# Antibody design review: an HPt domain-containing protein from Citrobacter koseri

Target, an HPt domain-containing protein from Citrobacter koseri (possibly one domain of it): MRVAGELAGVITLPATYFHFRYTGASRCVQGEFIGKLKLRLEQRDRDKVGRMAHRINGGARMMNYTPLKETCEALEVACNNEQDWETIEQLVKCVLEDMVRFNKWLAEKS

Starting antibody Fv: VH: QVQLVESGAEVKKPGSSVKVSCKASGGSIRDLAISWVRQAPGQGPEWMGGIIIKHDYIKYAPKFQGRVTITADDFAGTVYMELSSLRSEDTAMYYCAKLQSVGVGHWFDVWGKGTTVTVSS VL: QSVLTQPPSVSAAPGQKVTISCSGSSSQIGIISLSWYQQLPGTAPKLLIYDNNKRPSGIPDRFSGSKSGTSATLGITGLQTGDEADYYCGTYDYIGSRQFVFGGGTKLTVL

Structure prediction before any mutation:
């Protein structure tokens, strides 16, 4: 194995696919990202919410999944522009919805 | 370069359904984001919903949720919009249009000519 | 609220300048990227300005767009009788059910 980060980043389909794959049990990686995003929203920490959006976007960009890319970018912009929490909460809901759609889409492509 | 053409005009009775098609030429529809936009006489355009075929991604405007169904046939290069439980207020010009997206920006860069749906008894 | 508000009509003489406003009452993110559409009588809308101030190929530079906060402006200089049309602003609203919204439209009369 070359470099762990390089393996995870370069293996665009299997590794990224697994991170966002929606299984019947909805396991480790999806739950982690969703849980962290919800927790950071509850803590009202704009910087951490924005950084989580950026991280989620990495997988969406690697798979070129447009809907999730766009909602992640919108959430990150809203955090950087210090939008009110009502706005940020609605954008987080949009990201979470698109993560579910993305995982379903990935599963159907396998 | 992509061109969109809607199916022909329709006259329908209240309570029925209409299914309008939008055929794309000059490129594959698989990568496109196609929306349906209607315009009642003397009114502005109203977005009804859209689809991105390659992502199996479909969204509907809340006003039409439950009455509108958008589908596609990738091999035929065609997107469909079906509107059910028709009322006289649904009399309008119906357009398909290509939604271009860059970052958080969205705009309709290609429009079909539109097709009339008339709902009357 | 993602309703975009435009004046219902504007008018000016040939050769003059006119501006058409578009105001939103929704979040700033919902109107970050605004587009303008021209609808000549009996035709489909046509993209006139995208991404606030950019012109597609074939649109003359006498059409311009600008945006400040939740408000945007379409400017038309050197008015011609052929510019007589309905003009609509539009934006993608990320809030709520994520829908594209259009303004109510502005009828331009060239007198």
């Amino acid at each position: 194995m070359r470099v762990a980060g390089e393996l995870a980043g370069v293996i665009t389909l299997p590794a990224t696919y697994f991170h966002f794959r929606y299984t019947g049990a909805s396991r480790c990686v999806q739950g982690e990202f969703i849980g962290k995003l919800k927790l950071r929203l509850e803590q009202r920490d704009r910087d951490k919410v924005g950084r989580m959006a950026h991280r989620i976007n990495g997988g969406a960009r690697m798979m070129n999944y447009t809907p999730l890319k766009e909602t992640c970018e919108a959430l990150e912009v809203a955090c950087n522009n210090e939008q009110d929490w009502e706005t940020i909460e609605q954008l987080v809901k949009c990201v979470l919805e698109d993560m579910v759609r993305f995982n379903k889409w990935l599963a159907e492509k396998s | 370069q992509v061109q969109l053409v809607e199916s022909g005009a329709e006259v329908k009775k209240p309570g029925s359904s209409v299914k309008v098609s939008c055929k794309a030429s000059g490129g594959s529809i698989r990568d496109l984001a196609i929306s349906w936009v209607r315009q009642a006489p003397g009114q502005g355009p109203e977005w009804m919903g859209g689809i991105i075929i390659k992502h199996d991604y479909i969204k509907y405007a809340p006003k039409f949720q439950g009455r509108v169904t958008i589908t596609a046939d990738d091999f035929a290069g065609t997107v469909y919009m079906e509107l059910s439980s028709l009322r006289s207020e649904d009399t309008a010009m119906y357009y398909c249009a290509k939604l271009q997206s860059v970052g958080v920006g969205h705009w309709f860069d290609v429009w079909g000519k539109g097709t009339t749906v008339t709902v009357s008894s | 609220q993602s309703v975009l508000t435009q004046p219902p009509s504007v008018s000016a003489a040939p050769g003059q300048k006119v501006t058409i406003s578009c105001s939103g009452s929704s979040s700033q993110i919902g109107i970050i990227s605004l587009s303008w559409y021209q609808q000549l009588p009996g035709t489909a809308p046509k993209l006139l300005i995208y991404d606030n101030n950019k012109r597609p190929s074939g649109i003359p530079d006498r059409f311009s767009g600008s945006k400040s906060g939740t408000s945007a402006t379409l400017g038309i200089t050197g008015l011609q009788t052929g510019d007589e049309a309905d003009y609509y602003c539009g934006t993608y609203d990320y809030i709520g059910s994520r829908q594209f919204v259009f303004g109510g439209g502005t009828k331009l009369t060239v007198l």

H: and L: mark the antibody's heavy and light chains, and residues without a prefix belong to the target. Numbering is sequential along each chain and follows no antibody scheme. All structures and binding effects here are calculated, and only experiments could confirm them.

The site is a mostly helical surface, with loop residues N64 and Y65 at one edge. In the starting design, CDR-H2 covers N64 to P67 and reaches R101 and W105. CDR-H3 meets E70, E73 and A74, while CDR-L3 lies against A74, Q90, L91 and C94 and forms salt bridges with E97 and D98. Each variant is built on the running best and compared with it.

## 1. H:H55P

H:H55P, in CDR-H2, is predicted to diminish binding. The histidine hydrogen-bonds to T66 and to the backbone of N64 and T66, and packs against Y65, T66 and P67. Proline touches Y65, P67 and W105 but cannot donate a hydrogen bond, and the neighboring backbone bond from H:K54 to W105 also disappears. The cost could come from these lost bonds or from the constraint proline puts on the loop. The starting design remains the running best.

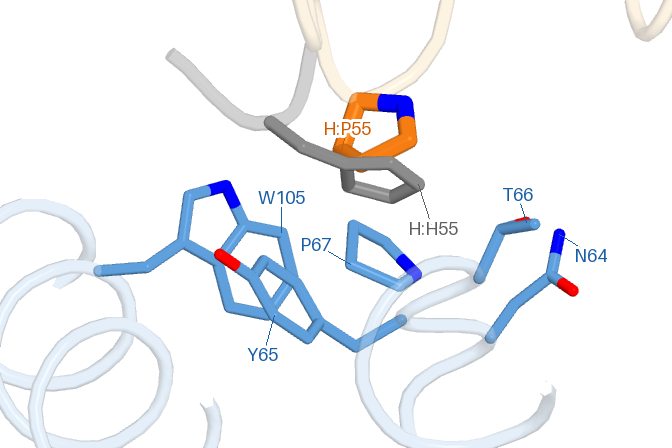
H:H55P beside N64, Y65, T66, P67 and W105, with the old side chain gray, the new one orange and target residues blue. These views use one predicted model apiece and draw its polar contacts as dashes; only those that persist from model to model count as bonds in the text.

## 2. H:Y57R

With H:Y57R, computed binding goes down sharply. The CDR-H2 tyrosine rests against P67 and R101, and its broad ring suits both a proline and the flat end of an arginine. The variant cannot be placed reliably on the target, so its contacts are unknown. Plausibly, it suffers from trading that ring for a positive charge next to R101. The tyrosine stays.

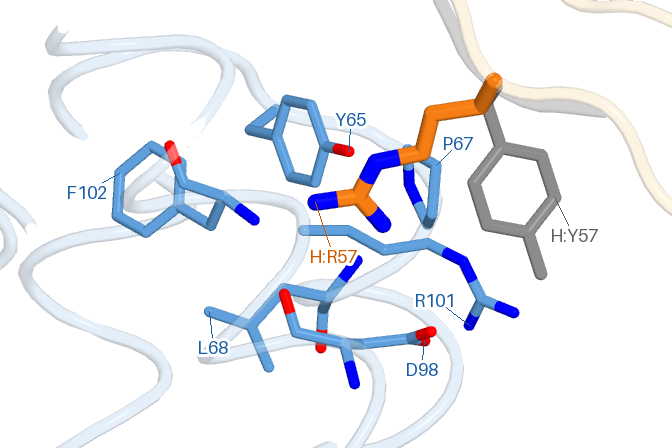
H:Y57R laid onto the earlier design's pose, near Y65, P67, D98 and R101.

## 3. H:R30F

H:R30F, in CDR-H1, leaves predicted binding about the same. The arginine sits close to the similarly charged K109, whereas phenylalanine makes no lasting contact with the target. Elsewhere, L:I95 picks up T87. This charge pairing at the edge of the site seems to cost little, and the substitution is not kept.

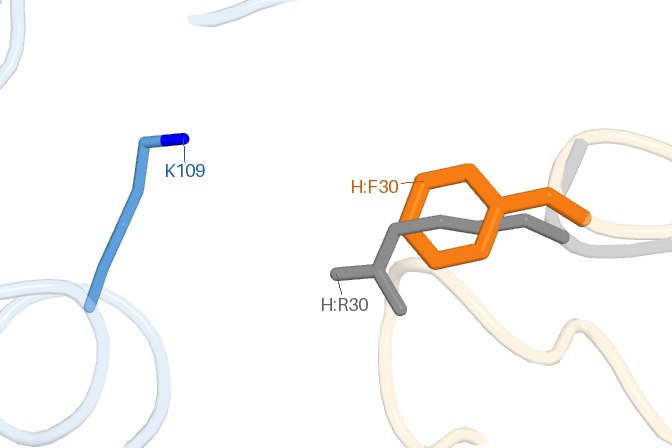
H:R30F with target residue K109.

## 4. H:H55R, H:D56N and L:S27T

The variant combining H:H55R, H:D56N and L:S27T is expected to be a weaker binder. Beforehand, H:H55 bonds to N64 and T66, H:D56 lies near the like charge of E108, and L:S27 in CDR-L1 only grazes Q83 and T87. The model finds no dependable arrangement for the new complex. A long arginine may fit poorly where the histidine sat, but the three effects cannot be separated. None is carried forward.

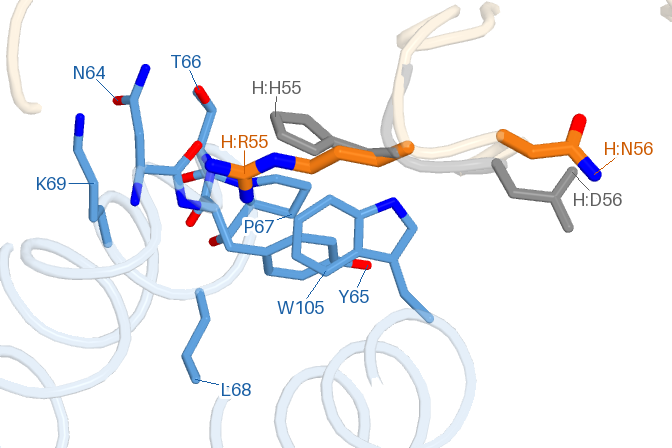
H:H55R and H:D56N laid onto the earlier design's pose, near N64, Y65, T66, P67 and W105.

## 5. H:H55V

Computed binding is essentially unchanged by H:H55V. Valine gives up the histidine's hydrogen bonds and packs against Y65, P67 and W105. H:I52 gains contact with T66, and H:K54 loses its backbone bond to W105.

These are nearly the same changes that proline produces, yet the outcome differs. Compact nonpolar packing can apparently stand in for the hydrogen bonds, which points to backbone constraint as the likelier problem with proline. The running best keeps its histidine.

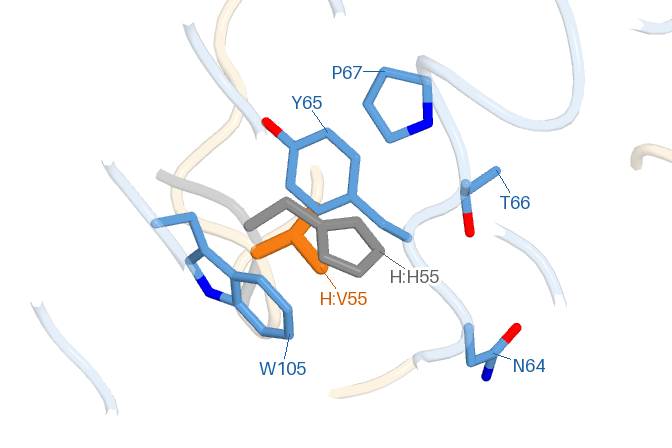
H:H55V beside N64, Y65, T66, P67 and W105.

## 6. H:K59Q

H:K59Q is predicted to boost binding greatly. The CDR-H2 lysine holds a positive charge close to R101, while glutamine is neutral and makes no steady target contact. Nearby, H:Y57 now packs against D98 and hydrogen-bonds to it, and the backbone of H:I58 bonds to R101. The H:K54 bond to W105 and the L:I95 contact with L91 are lost, and H:D56 is no longer close to E108.

Relief of repulsion probably lets this part of the loop settle against the target. Unlike K109, R101 is directly covered by the antibody, which may be why this charge matters more. The variant becomes the running best.

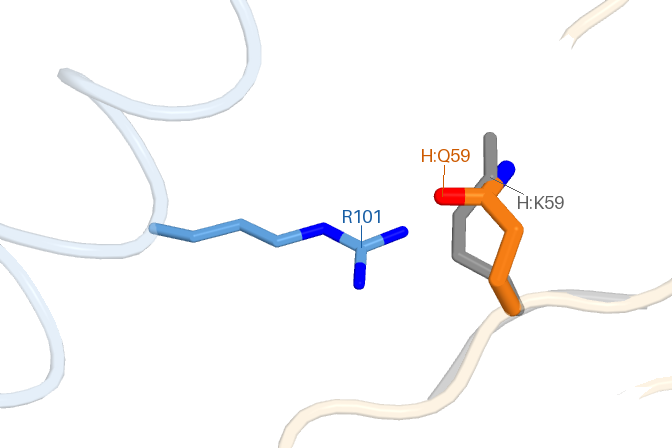
H:K59Q with target residue R101.

## 7. L:Y94F

L:Y94F, in CDR-L3, makes the antibody less likely to bind, by the model. Tyrosine spans T71, A74, L91 and C94. Phenylalanine retains T71 and A74 but exchanges the other contacts for E70. L:R98 also gains a salt bridge to E70 while losing C94 and E97, and H:V104 leaves V77. A new hydrogen bond from H:H106 to E70 evidently does not compensate.

The tyrosine shows no hydrogen bond to the target, so its hydroxyl may instead help fill the space or orient the ring. Tyrosine is retained.

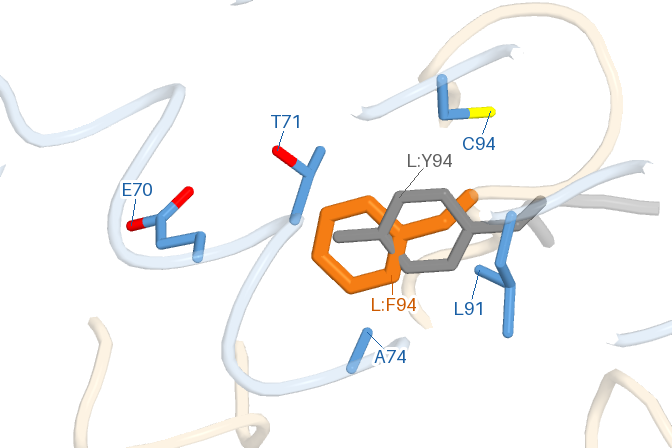
L:Y94F among E70, T71, A74, L91 and C94.

## 8. H:H55L, H:V104R and L:R98F

Together, H:H55L, H:V104R and L:R98F are strongly disfavored by the calculation. In the running best, H:H55 bonds to the backbone of N64 and T66, H:V104 in CDR-H3 packs against E73, A74 and V77, and L:R98 pairs with E97 and D98.

No trustworthy pose emerges for the variant. Leucine cannot make the histidine's bonds, arginine is much bulkier than valine, and phenylalanine cannot form salt bridges. Any of these could contribute, and all three substitutions are dropped.

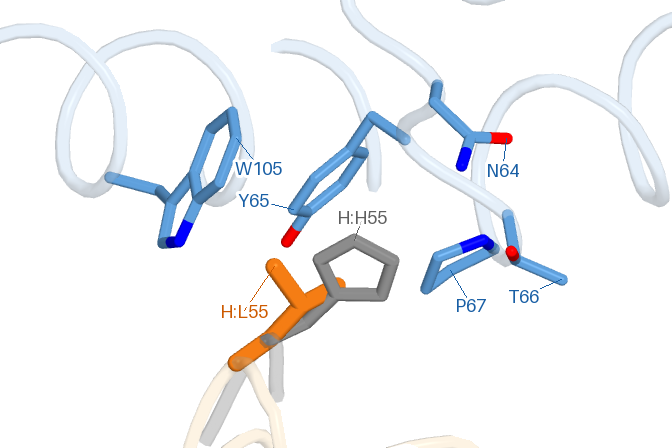
H:H55L laid onto the earlier design's pose, beside N64, Y65, T66, P67 and W105.

## 9. H:I53P, H:K54I and H:H55N

Computed binding goes up when H:I53P, H:K54I and H:H55N are made together in CDR-H2. Position 53 has no steady target contact before or after. At 54, a lysine that only brushes N64, T66 and W105 gives way to an isoleucine whose backbone bonds to W105. Asparagine at 55 uses its small amide to preserve the bonds to the N64 and T66 backbone, and still packs on Y65 and P67.

H:I52 gains T66, but the H:Y57 contacts with D98 and the H:I58 bond to R101 disappear. Like charges also come close again, H:D56 to E108 and L:R98 to R101. A better-shaped loop might outweigh these costs, though no single substitution can be credited. All three enter the running best.

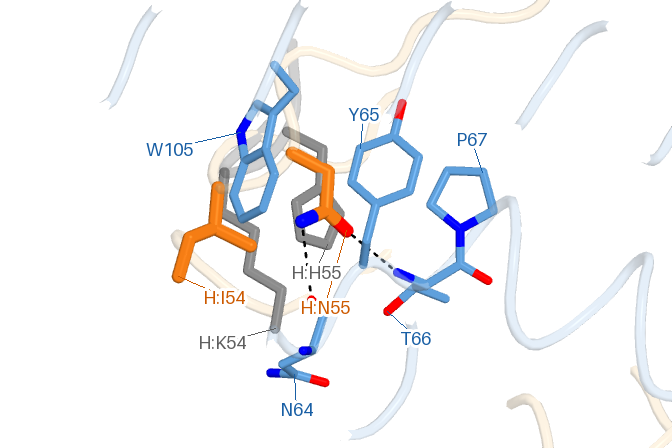
H:H55N and H:K54I beside N64, Y65, T66, P67 and W105.

## 10. L:I31T

The calculation is indifferent to L:I31T, in CDR-L1. Isoleucine touches A78 and Q83, and the smaller, more polar threonine keeps only A78, while L:Y94 gains contact with C94. Reaching Q83 therefore seems dispensable. The running best retains isoleucine.

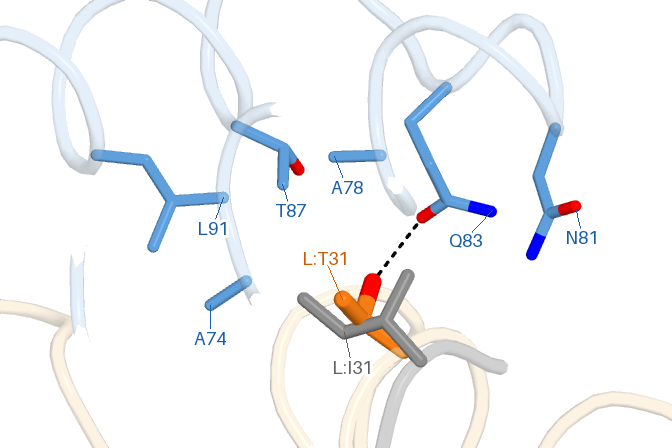
L:I31T near A78, N81, Q83 and T87.

## 11. H:N55P

H:N55P is expected to give a much weaker binder. Proline again packs against Y65, P67 and W105, without the asparagine's bonds to the target backbone, and this time the pose shifts. H:I54 exchanges its bond to W105 for packing on N64 and backbone bonding to T66, and H:Y57 comes off R101.

The penalty is larger than in the starting design, perhaps because a loop already containing H:P53 has little freedom to absorb another proline. Asparagine stays.

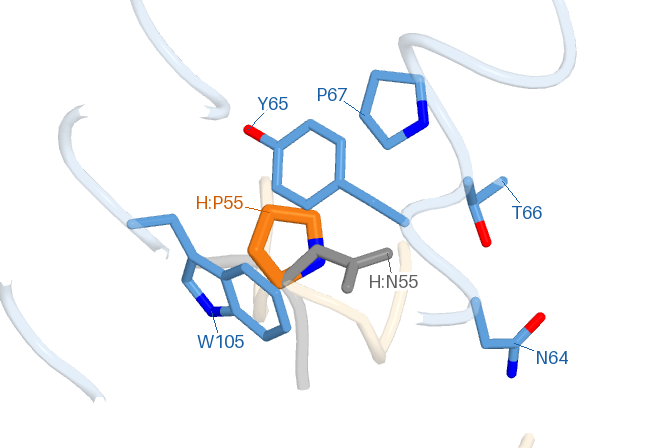
H:N55P beside N64, Y65, T66, P67 and W105.

## 12. L:S97G

L:S97G, in CDR-L3, is favored by the calculation. Neither serine nor glycine holds a contact with the target, and no contacts change elsewhere, so they do not explain the gain. Glycine permits backbone angles that other residues resist and may ease the loop carrying L:Y94 and L:R98. This variant becomes the running best.

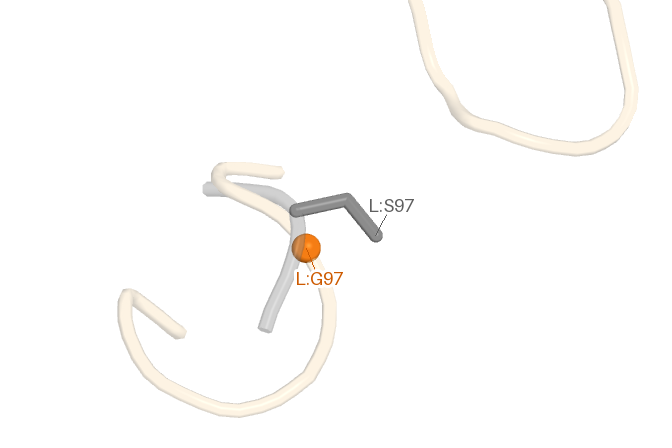
L:S97G, with no target residue close enough to be drawn.

## 13. H:I54V

H:I54V has no appreciable effect on computed binding. Both residues bond to W105 through their backbone, so shortening the branched side chain by one carbon leaves that interaction intact. Isoleucine remains in the running best.

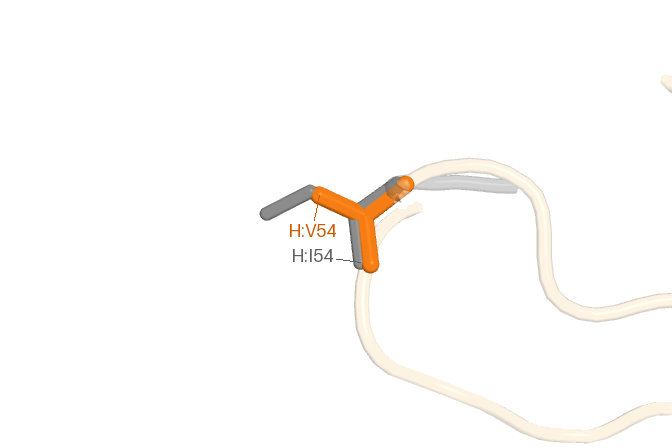
H:I54V, with no target residue close enough to be drawn.

## 14. H:N55G

With H:N55G, the antibody is far less likely to bind, by the model. Glycine loses the asparagine's hydrogen bonds and its packing, making only glancing contact with Y65 and W105. The pose shifts: H:I54 packs on W105 instead of bonding to it, and H:D56 loses its packing there. New packing of H:I52 on P67 and H:S101 on E70 does not make up the difference.

Valine offered packing in place of the bonds, whereas glycine offers neither and may also loosen the loop. The substitution is not kept.

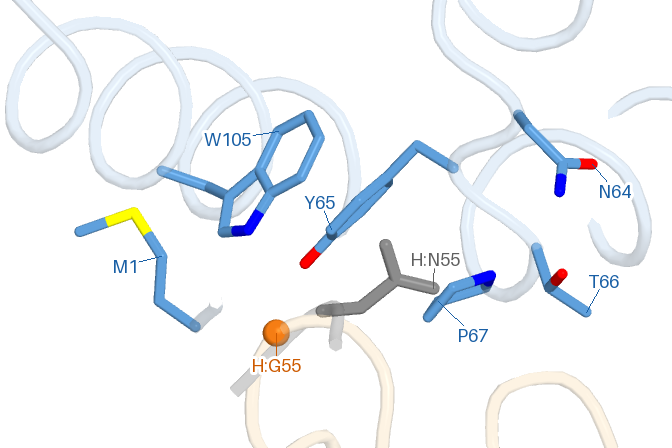
H:N55G beside N64, Y65, T66, P67 and W105.

## The best design and what the target wants

The best design overall is variant 12, which carries H:I53P, H:K54I, H:H55N, H:K59Q and L:S97G. It is predicted to bind much more strongly than the starting design, and its interface is modelled with confidence.

Final sequence: VH: QVQLVESGAEVKKPGSSVKVSCKASGGSIRDLAISWVRQAPGQGPEWMGGIIPINDYIQYAPKFQGRVTITADDFAGTVYMELSSLRSEDTAMYYCAKLQSVGVGHWFDVWGKGTTVTVSS VL: QSVLTQPPSVSAAPGQKVTISCSGSSSQIGIISLSWYQQLPGTAPKLLIYDNNKRPSGIPDRFSGSKSGTSATLGITGLQTGDEADYYCGTYDYIGGRQFVFGGGTKLTVL

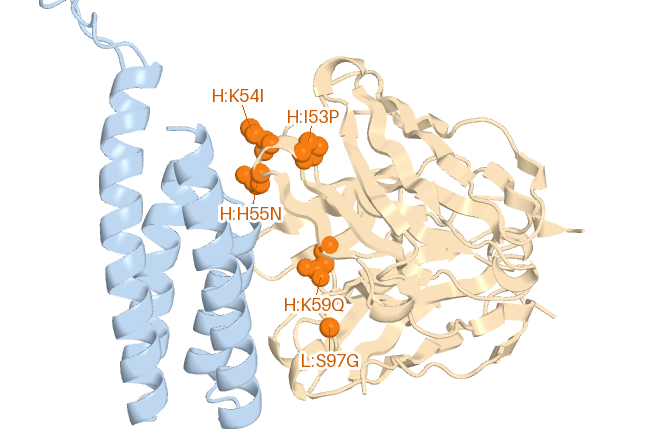
The whole final complex, with the target pale blue, the antibody pale orange and the side chains that differ from the start as orange spheres.

At the N64 to P67 edge, the predictions favor a compact side chain at H:55 that packs on Y65 and P67. Asparagine and histidine also bond to the target backbone, and valine matches histidine in the starting design. Proline and glycine are the ones to avoid, while arginine and leucine appear only in disfavored combinations. H:54 reaches W105 through its backbone and accepts isoleucine or valine.

Around R101, the predictions favor tyrosine at H:57 and neutral glutamine at H:59. A positive charge at either position is strongly disfavored, whereas removing the one at H:30, near K109, makes little difference.

Across the helices, the calculation prefers tyrosine to phenylalanine at L:94, against T71, A74, L91 and C94, and glycine to serine at L:97. L:31 tolerates isoleucine or threonine beside A78. The final model also has H:S101 and H:H106 on E70, H:V104 on E73 and V77, and L:R98 paired with D98. None of these last four is varied alone, so a polar partner for E70, a small nonpolar group on V77 and a positive charge for D98 are sensible defaults whose individual value remains untested.